Target, the C-terminal domain of a plant pullulanase-type alpha-1,6-glucosidase: MLTANAIQERVHFHNTGPSSVPGLIVMSIEDGHEGLPGLSQLDPIYSYIVVIVNACPTEVSFTSSVRARTLQLHPVQVMSTDEIVKRSTFDTNSGCFTVPARTTSVFVEPRGL

Starting design, an 86-residue minibinder: GDDEVTIRVDSPNKVTIRKGGYEIIFRFNNDDDDDSVEVKVKKKKKIKISDLIQIIQKLFLFAFKNFSISSALKYILSVAALFRNQ

Structure prediction before any mutation:
Amino acid sequence: MLTANAIQERVHFHNTGPSSVPGLIVMSIEDGHEGLPGLSQLDPIYSYIVVIVNACPTEVSFTSSVRARTLQLHPVQVMSTDEIVKRSTFDTNSGCFTVPARTTSVFVEPRGL
Amino acid sequence: GDDEVTIRVDSPNKVTIRKGGYEIIFRFNNDDDDDSVEVKVKKKKKIKISDLIQIIQKLFLFAFKNFSISSALKYILSVAALFRNQ
Repeated sequence: MLTANAIQERVHFHNTGPSSVPGLIVMSIEDGHEGLPGLSQLDPIYSYIVVIVNACPTEVSFTSSVRARTLQLHPVQVMSTDEIVKRSTFDTNSGCFTVPARTTSVFVEPRGL
Repeated sequence: GDDEVTIRVDSPNKVTIRKGGYEIIFRFNNDDDDDSVEVKVKKKKKIKISDLIQIIQKLFLFAFKNFSISSALKYILSVAALFRNQ
């Protein structure tokens, strides 16, 4: 369970403002690292999560500032029988997400040692 | 009123979200170490895309307020599995 302040520090919405793409949610969840200053670590598996909801009838690309992260489609979706969600991609070099029409994709950064 | 999104925690493994006659029920099945999540959608009328987006945003924020990150992800993934059928 998280306080309102903890939510505000960790959860961010990116497709906002007058230029926003209608029907698109881009939400990130940041977690901390054990033993480092900043956010405390709440999840043992993932340090960063990006949830993209594309309610549009077309595929959408969204470029974000998370270029240096190693984001991959969540394993549940990778192993899903839904062949469309498996086409979701993140390009580390450009920071560009691509999400198929009418698809919700969850990208995660596994904690590395 | 009826246009507001409401969230009800019925039990540790059941959450109900309601807006405008549209109702989403999440049931988290943890019996027998099964990580399956049952999601039912009950609606009395056609849902607008803008209403669906608001429901999803509030569900995601509610999940992170009330559950661990891993549990919140299970709810989000269940919504994702059903989203295409709307």

The site is a largely hydrophobic set of target strands, including Val11, Ile25, Met27, Ile29, Ile49 and Val51, bordered by polar Asp82, Arg102, Thr103 and Thr104. The binder lays two helices across it. All structures and outcomes here are a model's predictions, plausible but untested by experiment.

Each variant carries substitutions in the binder and is compared with the template, the best design so far.

## Variant 1

What does Arg84→Val do in helix 2?

Result: Predicted affinity decreases. Arginine forms a salt bridge with target Asp82, lies against target Ile84, and hydrogen-bonds to target Thr103 and the Arg102 backbone. Short, nonpolar valine cannot supply those bonds, and the model finds no reliable placement for the binder.

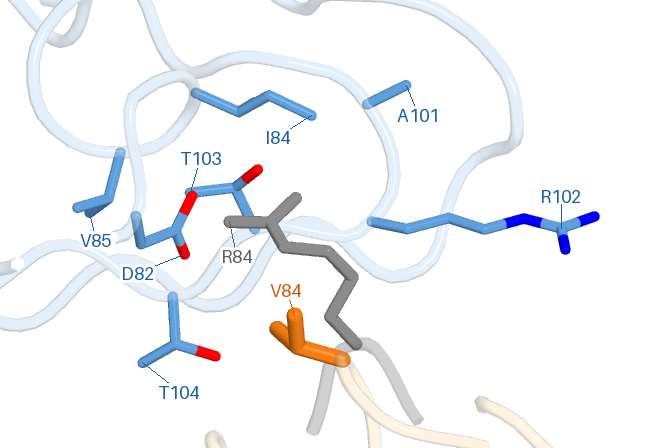
Arg84→Val laid onto the template's pose near target Asp82, Arg102 and Thr103, with the old side chain gray, the new orange and target residues blue. Here and below, any dashes link polar atoms that lie close in one sampled model; the text counts only contacts that most of the models share.

## Variant 2

How does Arg84→Lys compare?

Result: It ranks lower than the template, again with an uncertain pose. Lysine keeps the charge, so the site probably also needs arginine's broad guanidinium group, which can donate hydrogen bonds in several directions.

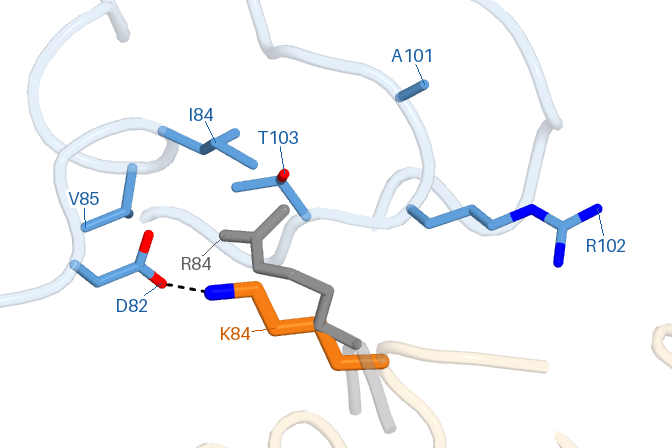
Arg84→Lys near target Asp82, Arg102 and Thr103.

## Variant 3

What follows from Leu61→Asp in helix 1?

Result: The substitution is expected to reduce affinity. Leucine rests against target Phe13, whereas with aspartate no dependable pose emerges. Holding a charge against an aromatic ring, away from water, is probably costly.

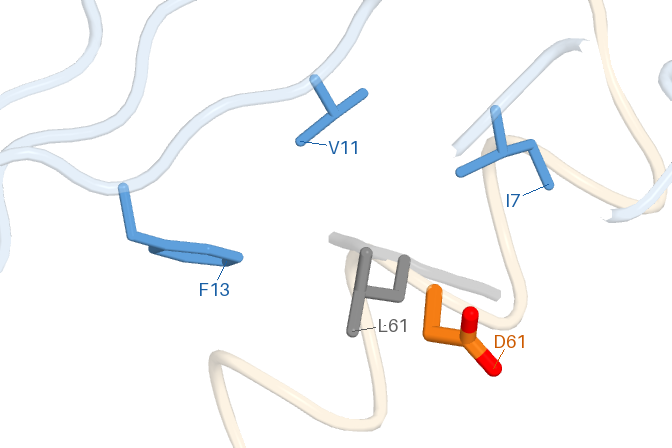
Leu61→Asp near target Ile7, Val11 and Phe13.

## Variant 4

How does Leu52→His fare in helix 1?

Result: There is a large predicted gain. Leucine has no lasting target contact, while histidine hydrogen-bonds to target Thr104, and binder Ile49 now meets target Arg102. Giving the threonine a polar partner plausibly anchors this end of the helix. This variant becomes the template.

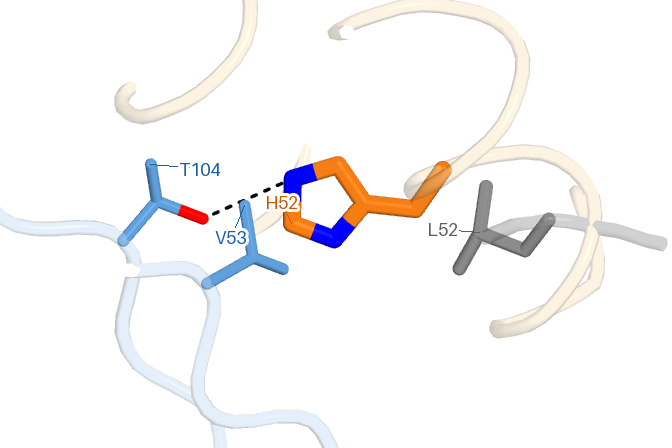
Leu52→His beside target Val53 and Thr104.

## Variant 5

What happens with His52→Phe plus Ala80→Gly in helix 2?

Result: The modelled interface deteriorates. Phenylalanine cannot keep the hydrogen bond and only grazes target Val53 and Thr104. Glycine lacks the methyl group that sits on that same threonine, and tends to destabilize helices. Either substitution could be responsible.

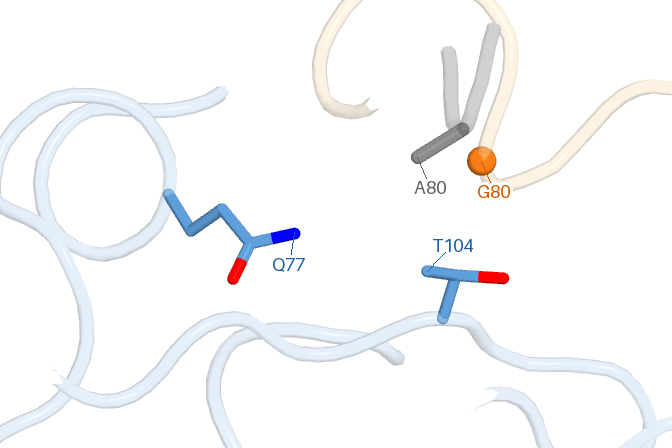
Ala80→Gly near target Gln77 and Thr104.

## Variant 6

What do Ile55→Met and Asn66→Arg do in helix 1?

Result: The pair ranks lower. Neither residue at position 55 holds a target contact, and arginine, like asparagine, only brushes target Met1. Binder Ile49 leaves target Arg102 and binder Leu61 leaves target Val11, so the effect may be indirect.

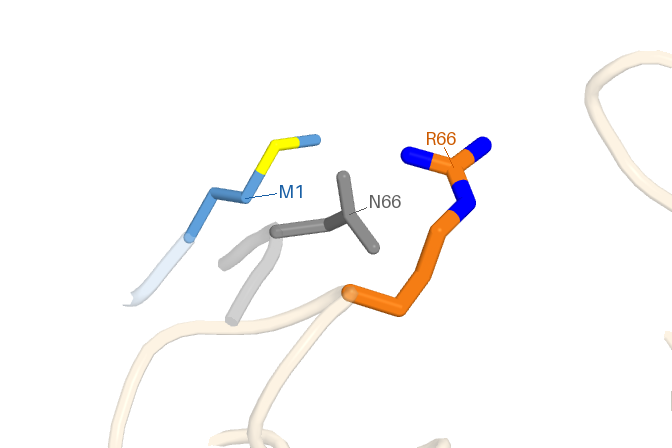
Asn66→Arg beside target Met1.

## Variant 7

How does Phe67→Arg in helix 1 fare with Leu73→Ile in helix 2?

Result: Predicted affinity increases. Position 67 stays clear of the target, where arginine may suit water better than phenylalanine does. Isoleucine keeps leucine's contact with target Ile49 but drops target Tyr46. Nearby, binder Phe60 gains target Val11 and binder Ile69 gains target Ile29 and Leu42, while binder Phe64 loses both. Neither substitution can be credited alone, and both enter the template.

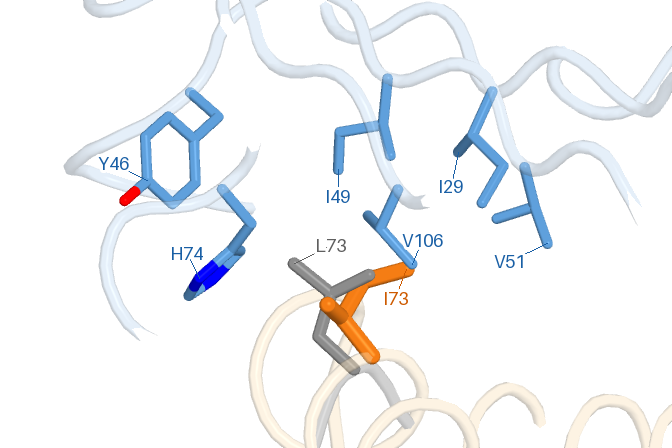
Leu73→Ile near target Tyr46, Ile49 and Val51.

## Variant 8

What comes of Lys65→Ala in helix 1 with Leu77→Ile in helix 2?

Result: The predicted loss is large. Alanine preserves the backbone hydrogen bond to target Leu2 but loses lysine's contact with target Ile7. Isoleucine still meets target His74, Val76 and Gln77 but misses Val106. Both substitutions shorten a side chain's reach, and their shares are unknown.

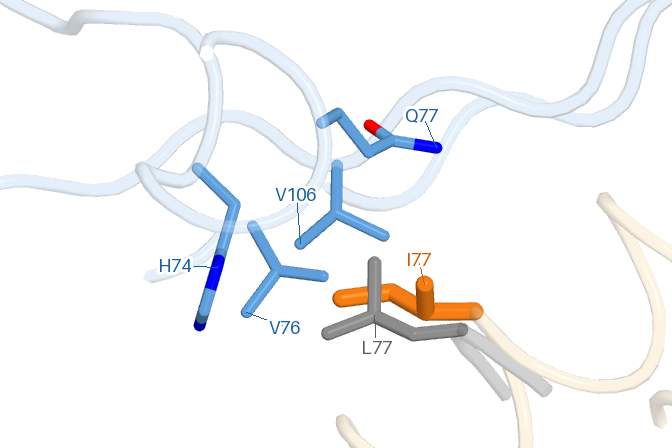
Leu77→Ile among target His74, Val76, Gln77 and Val106.

## Variant 9

What is the effect of Phe60→Gln in helix 1?

Result: Predicted affinity decreases sharply. The phenyl ring covers target Val11, Met27 and Ile29, and with glutamine the model cannot settle on a pose. A polar amide would find few hydrogen-bond partners in this greasy patch.

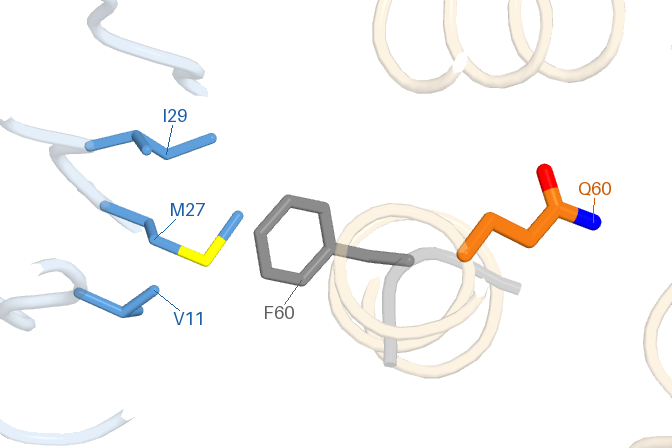
Phe60→Gln near target Val11, Met27 and Ile29.

## Variant 10

How do Ile73→Gln and Arg84→Leu fare together?

Result: They rank far lower, and the binder's placement becomes uncertain. Glutamine replaces a hydrophobic partner of target Ile49, while leucine cannot make arginine's salt bridge or hydrogen bonds. Earlier losses implicate position 84, but glutamine may contribute too.

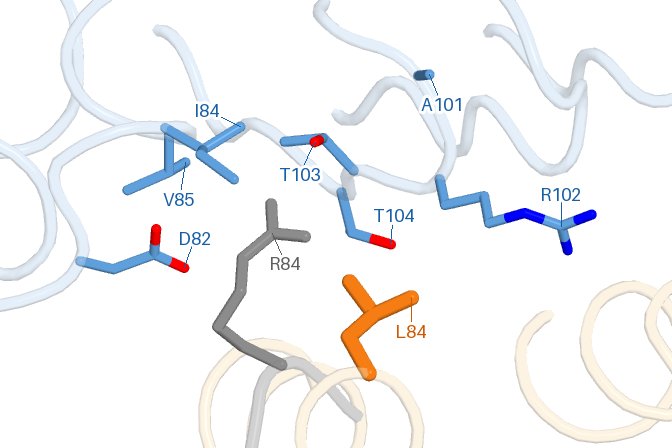
Arg84→Leu near target Asp82, Arg102 and Thr103.

## Variant 11

What about Glu23→Ser in strand 3 with Ile76→Val in helix 2?

Result: The modelled interface improves. Position 23 has no stable target contact before or after. Isoleucine presses on target Val51, whereas the smaller valine lightly touches target Val51, Thr104 and Val106, and binder Phe64 regains target Ile29. The helices may seat more comfortably, though neither substitution is tested alone. Both are carried forward.

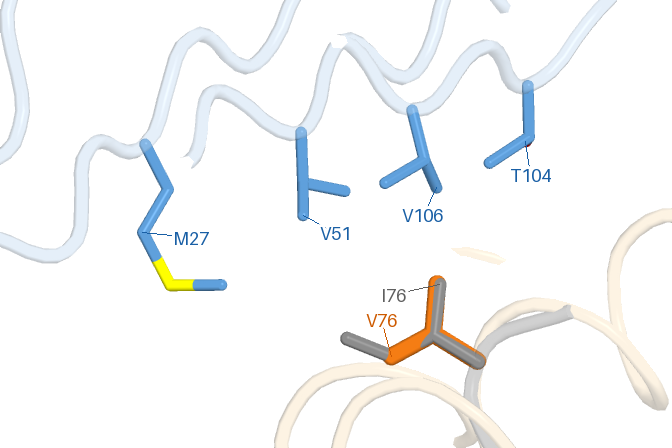
Ile76→Val near target Val51, Thr104 and Val106.

## Variant 12

What does Ile53→Leu do in helix 1?

Result: It is expected to reduce affinity greatly. Leucine keeps target Ile25 and adds target Val53, while binder Ile69 loses target Leu42. These contacts do not explain so large a drop, though the different branching may shift the helix.

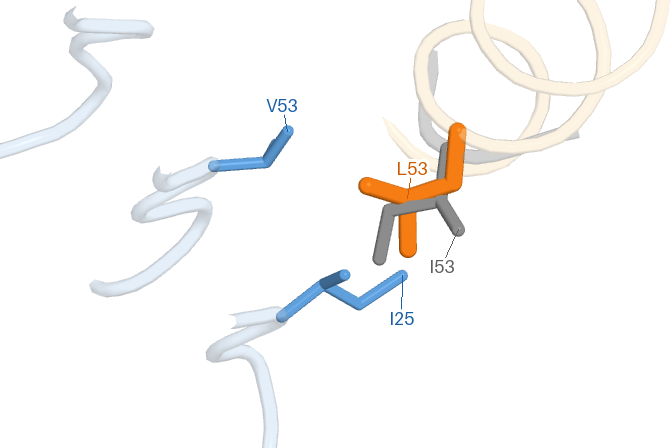
Ile53→Leu beside target Ile25 and Val53.

## Variant 13

How does Ala81→Gln fare in helix 2?

Result: It ranks lower. Alanine has no persistent target contact, and glutamine merely skims target Asp82. That residue is the salt-bridge partner of binder Arg84, but the contacts reveal no clear cause.

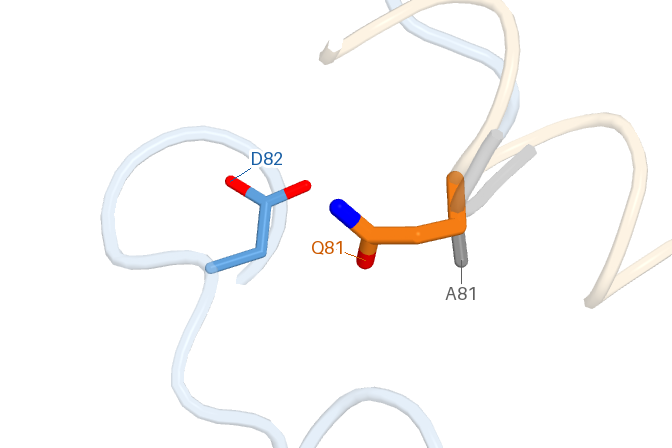
Ala81→Gln beside target Asp82.

## Variant 14

What do His52→Phe and Ala80→Gly do on the current template?

Result: Here they bring a large predicted loss. Phenylalanine lies against target Val53 and Ala55 instead of bonding to Thr104. Glycine retains only a faint touch on that threonine, and binder Ile56 loses it. The new hydrophobic contacts apparently cannot compensate for a looser hold on target Thr104.

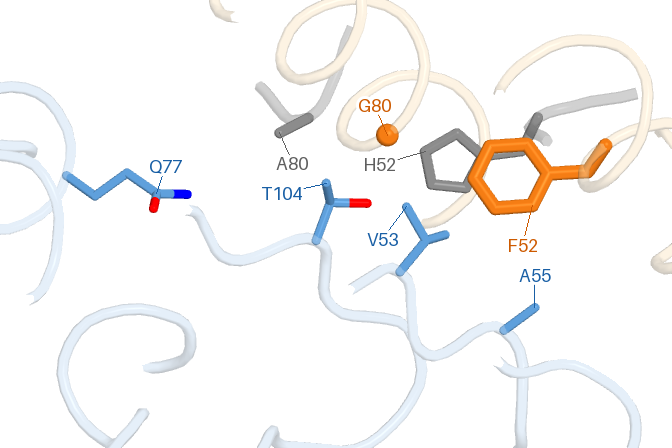
His52→Phe and Ala80→Gly near target Val53, Ala55 and Thr104.

## Variant 15

What follows from Phe83→Trp in helix 2?

Result: Predicted affinity decreases. In this template phenylalanine makes no consistent target contact, while tryptophan reaches target Arg102 and Thr103. However, binder Ile56, Phe60 and Ile69 lose target Thr104, Val11 and Leu42, respectively. Other contacts form, but the bulkier ring may push the binder into a poorer fit.

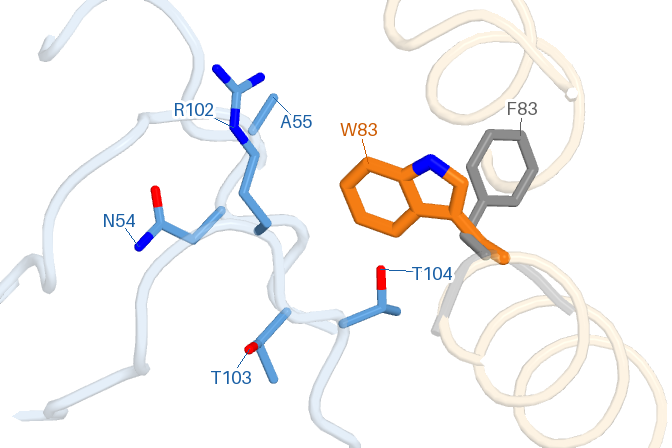
Phe83→Trp near target Arg102, Thr103 and Thr104.

## Variant 16

What happens when Ile53→Leu and Phe83→Trp are combined?

Result: The modelled interface deteriorates markedly. Leucine extends beyond target Ile25 to Val53 and Ala55, and tryptophan meets target Ala55, Arg102 and Thr103. Binder Ile56 and Phe60 again lose target Thr104 and Val11. Each substitution ranks lower alone, and neither rescues the other.

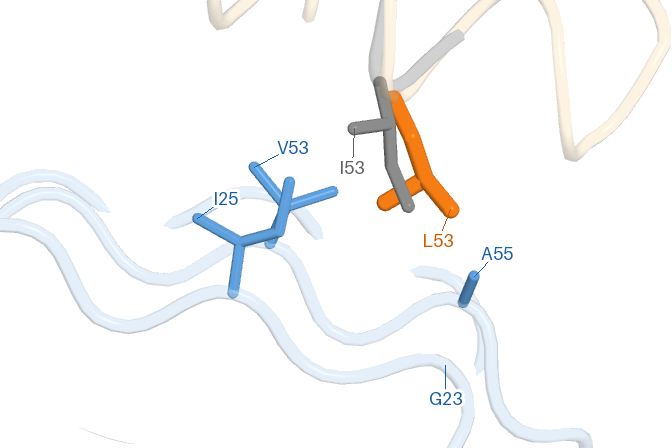
Ile53→Leu near target Ile25, Val53 and Ala55.

## Variant 17

What does Asn66→Arg do by itself?

Result: Predicted affinity is essentially unchanged. Arginine makes fuller contact with target Met1 than asparagine does, without evident benefit, so the template stays. This casts suspicion on Ile55→Met in variant 6, although the template there is different.

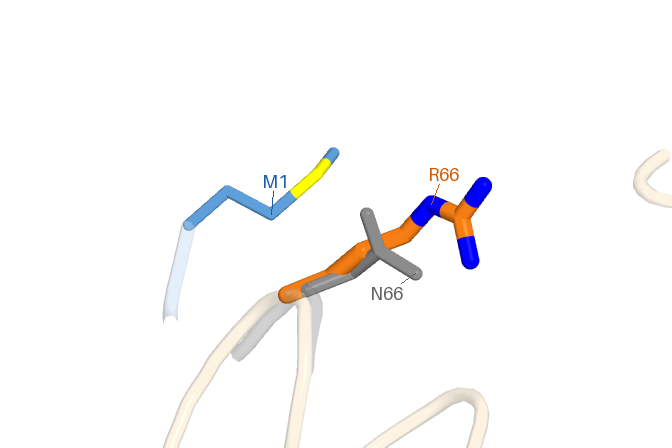
Asn66→Arg beside target Met1.

## Variant 18

How do Leu77→Ile and Ala81→Gln fare together?

Result: The pair is expected to reduce affinity. Isoleucine again misses target Val106, glutamine only grazes target Asp82, and binder His52 loses its bond to target Thr104. Since Ala81→Gln ranks lower alone, isoleucine's own effect remains uncertain.

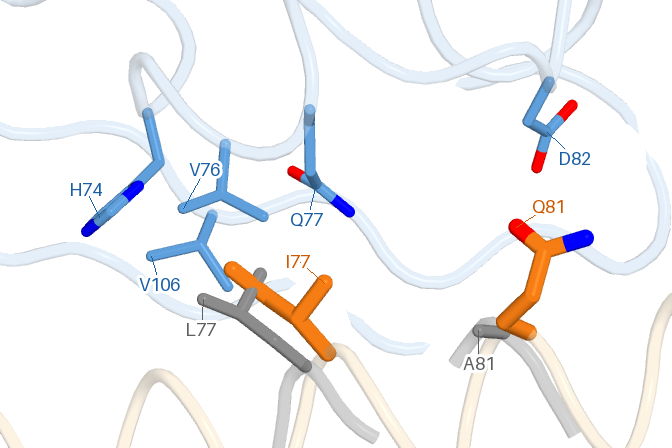
Leu77→Ile and Ala81→Gln near target His74, Val76, Gln77, Asp82 and Val106.

## The final design

Variant 11 is the best overall, combining Glu23→Ser, Leu52→His, Phe67→Arg, Leu73→Ile and Ile76→Val. It ranks far higher than the start, and its interface is predicted with confidence.

Final sequence: GDDEVTIRVDSPNKVTIRKGGYSIIFRFNNDDDDDSVEVKVKKKKKIKISDHIQIIQKLFLFAFKNRSISSAIKYVLSVAALFRNQ

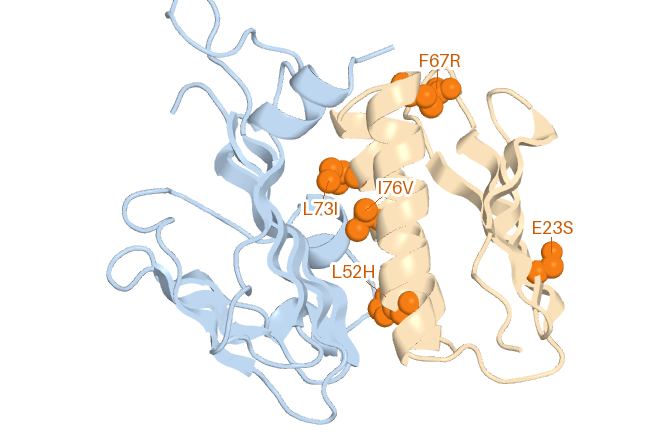
The final complex, with the target pale blue, the binder pale orange and side chains that differ from the start as orange spheres.

## What this target wants

The predictions favor a hydrophobic center with specific polar bonds at its edge. On the binder, Phe60 covers target Val11, Met27 and Ile29, supported by Phe64 and Ile69. Binder Ile53 meets target Ile25, Ile73 meets target Ile49, and Leu77 reaches target Val106. The preferred polar anchors are binder His52, bonded to target Thr104, and binder Arg84, bonded to target Asp82, Arg102 and Thr103. The best design also keeps small Val76 and Ala80 near target Thr104, and Lys65 against target Ile7, though these are tested only in pairs.

The model disfavors glutamine at binder position 60, aspartate at 61, and even lysine in place of Arg84. Leucine at 53, glutamine at 81 and tryptophan at 83 are also best avoided: each touches more of the target yet lowers predicted affinity.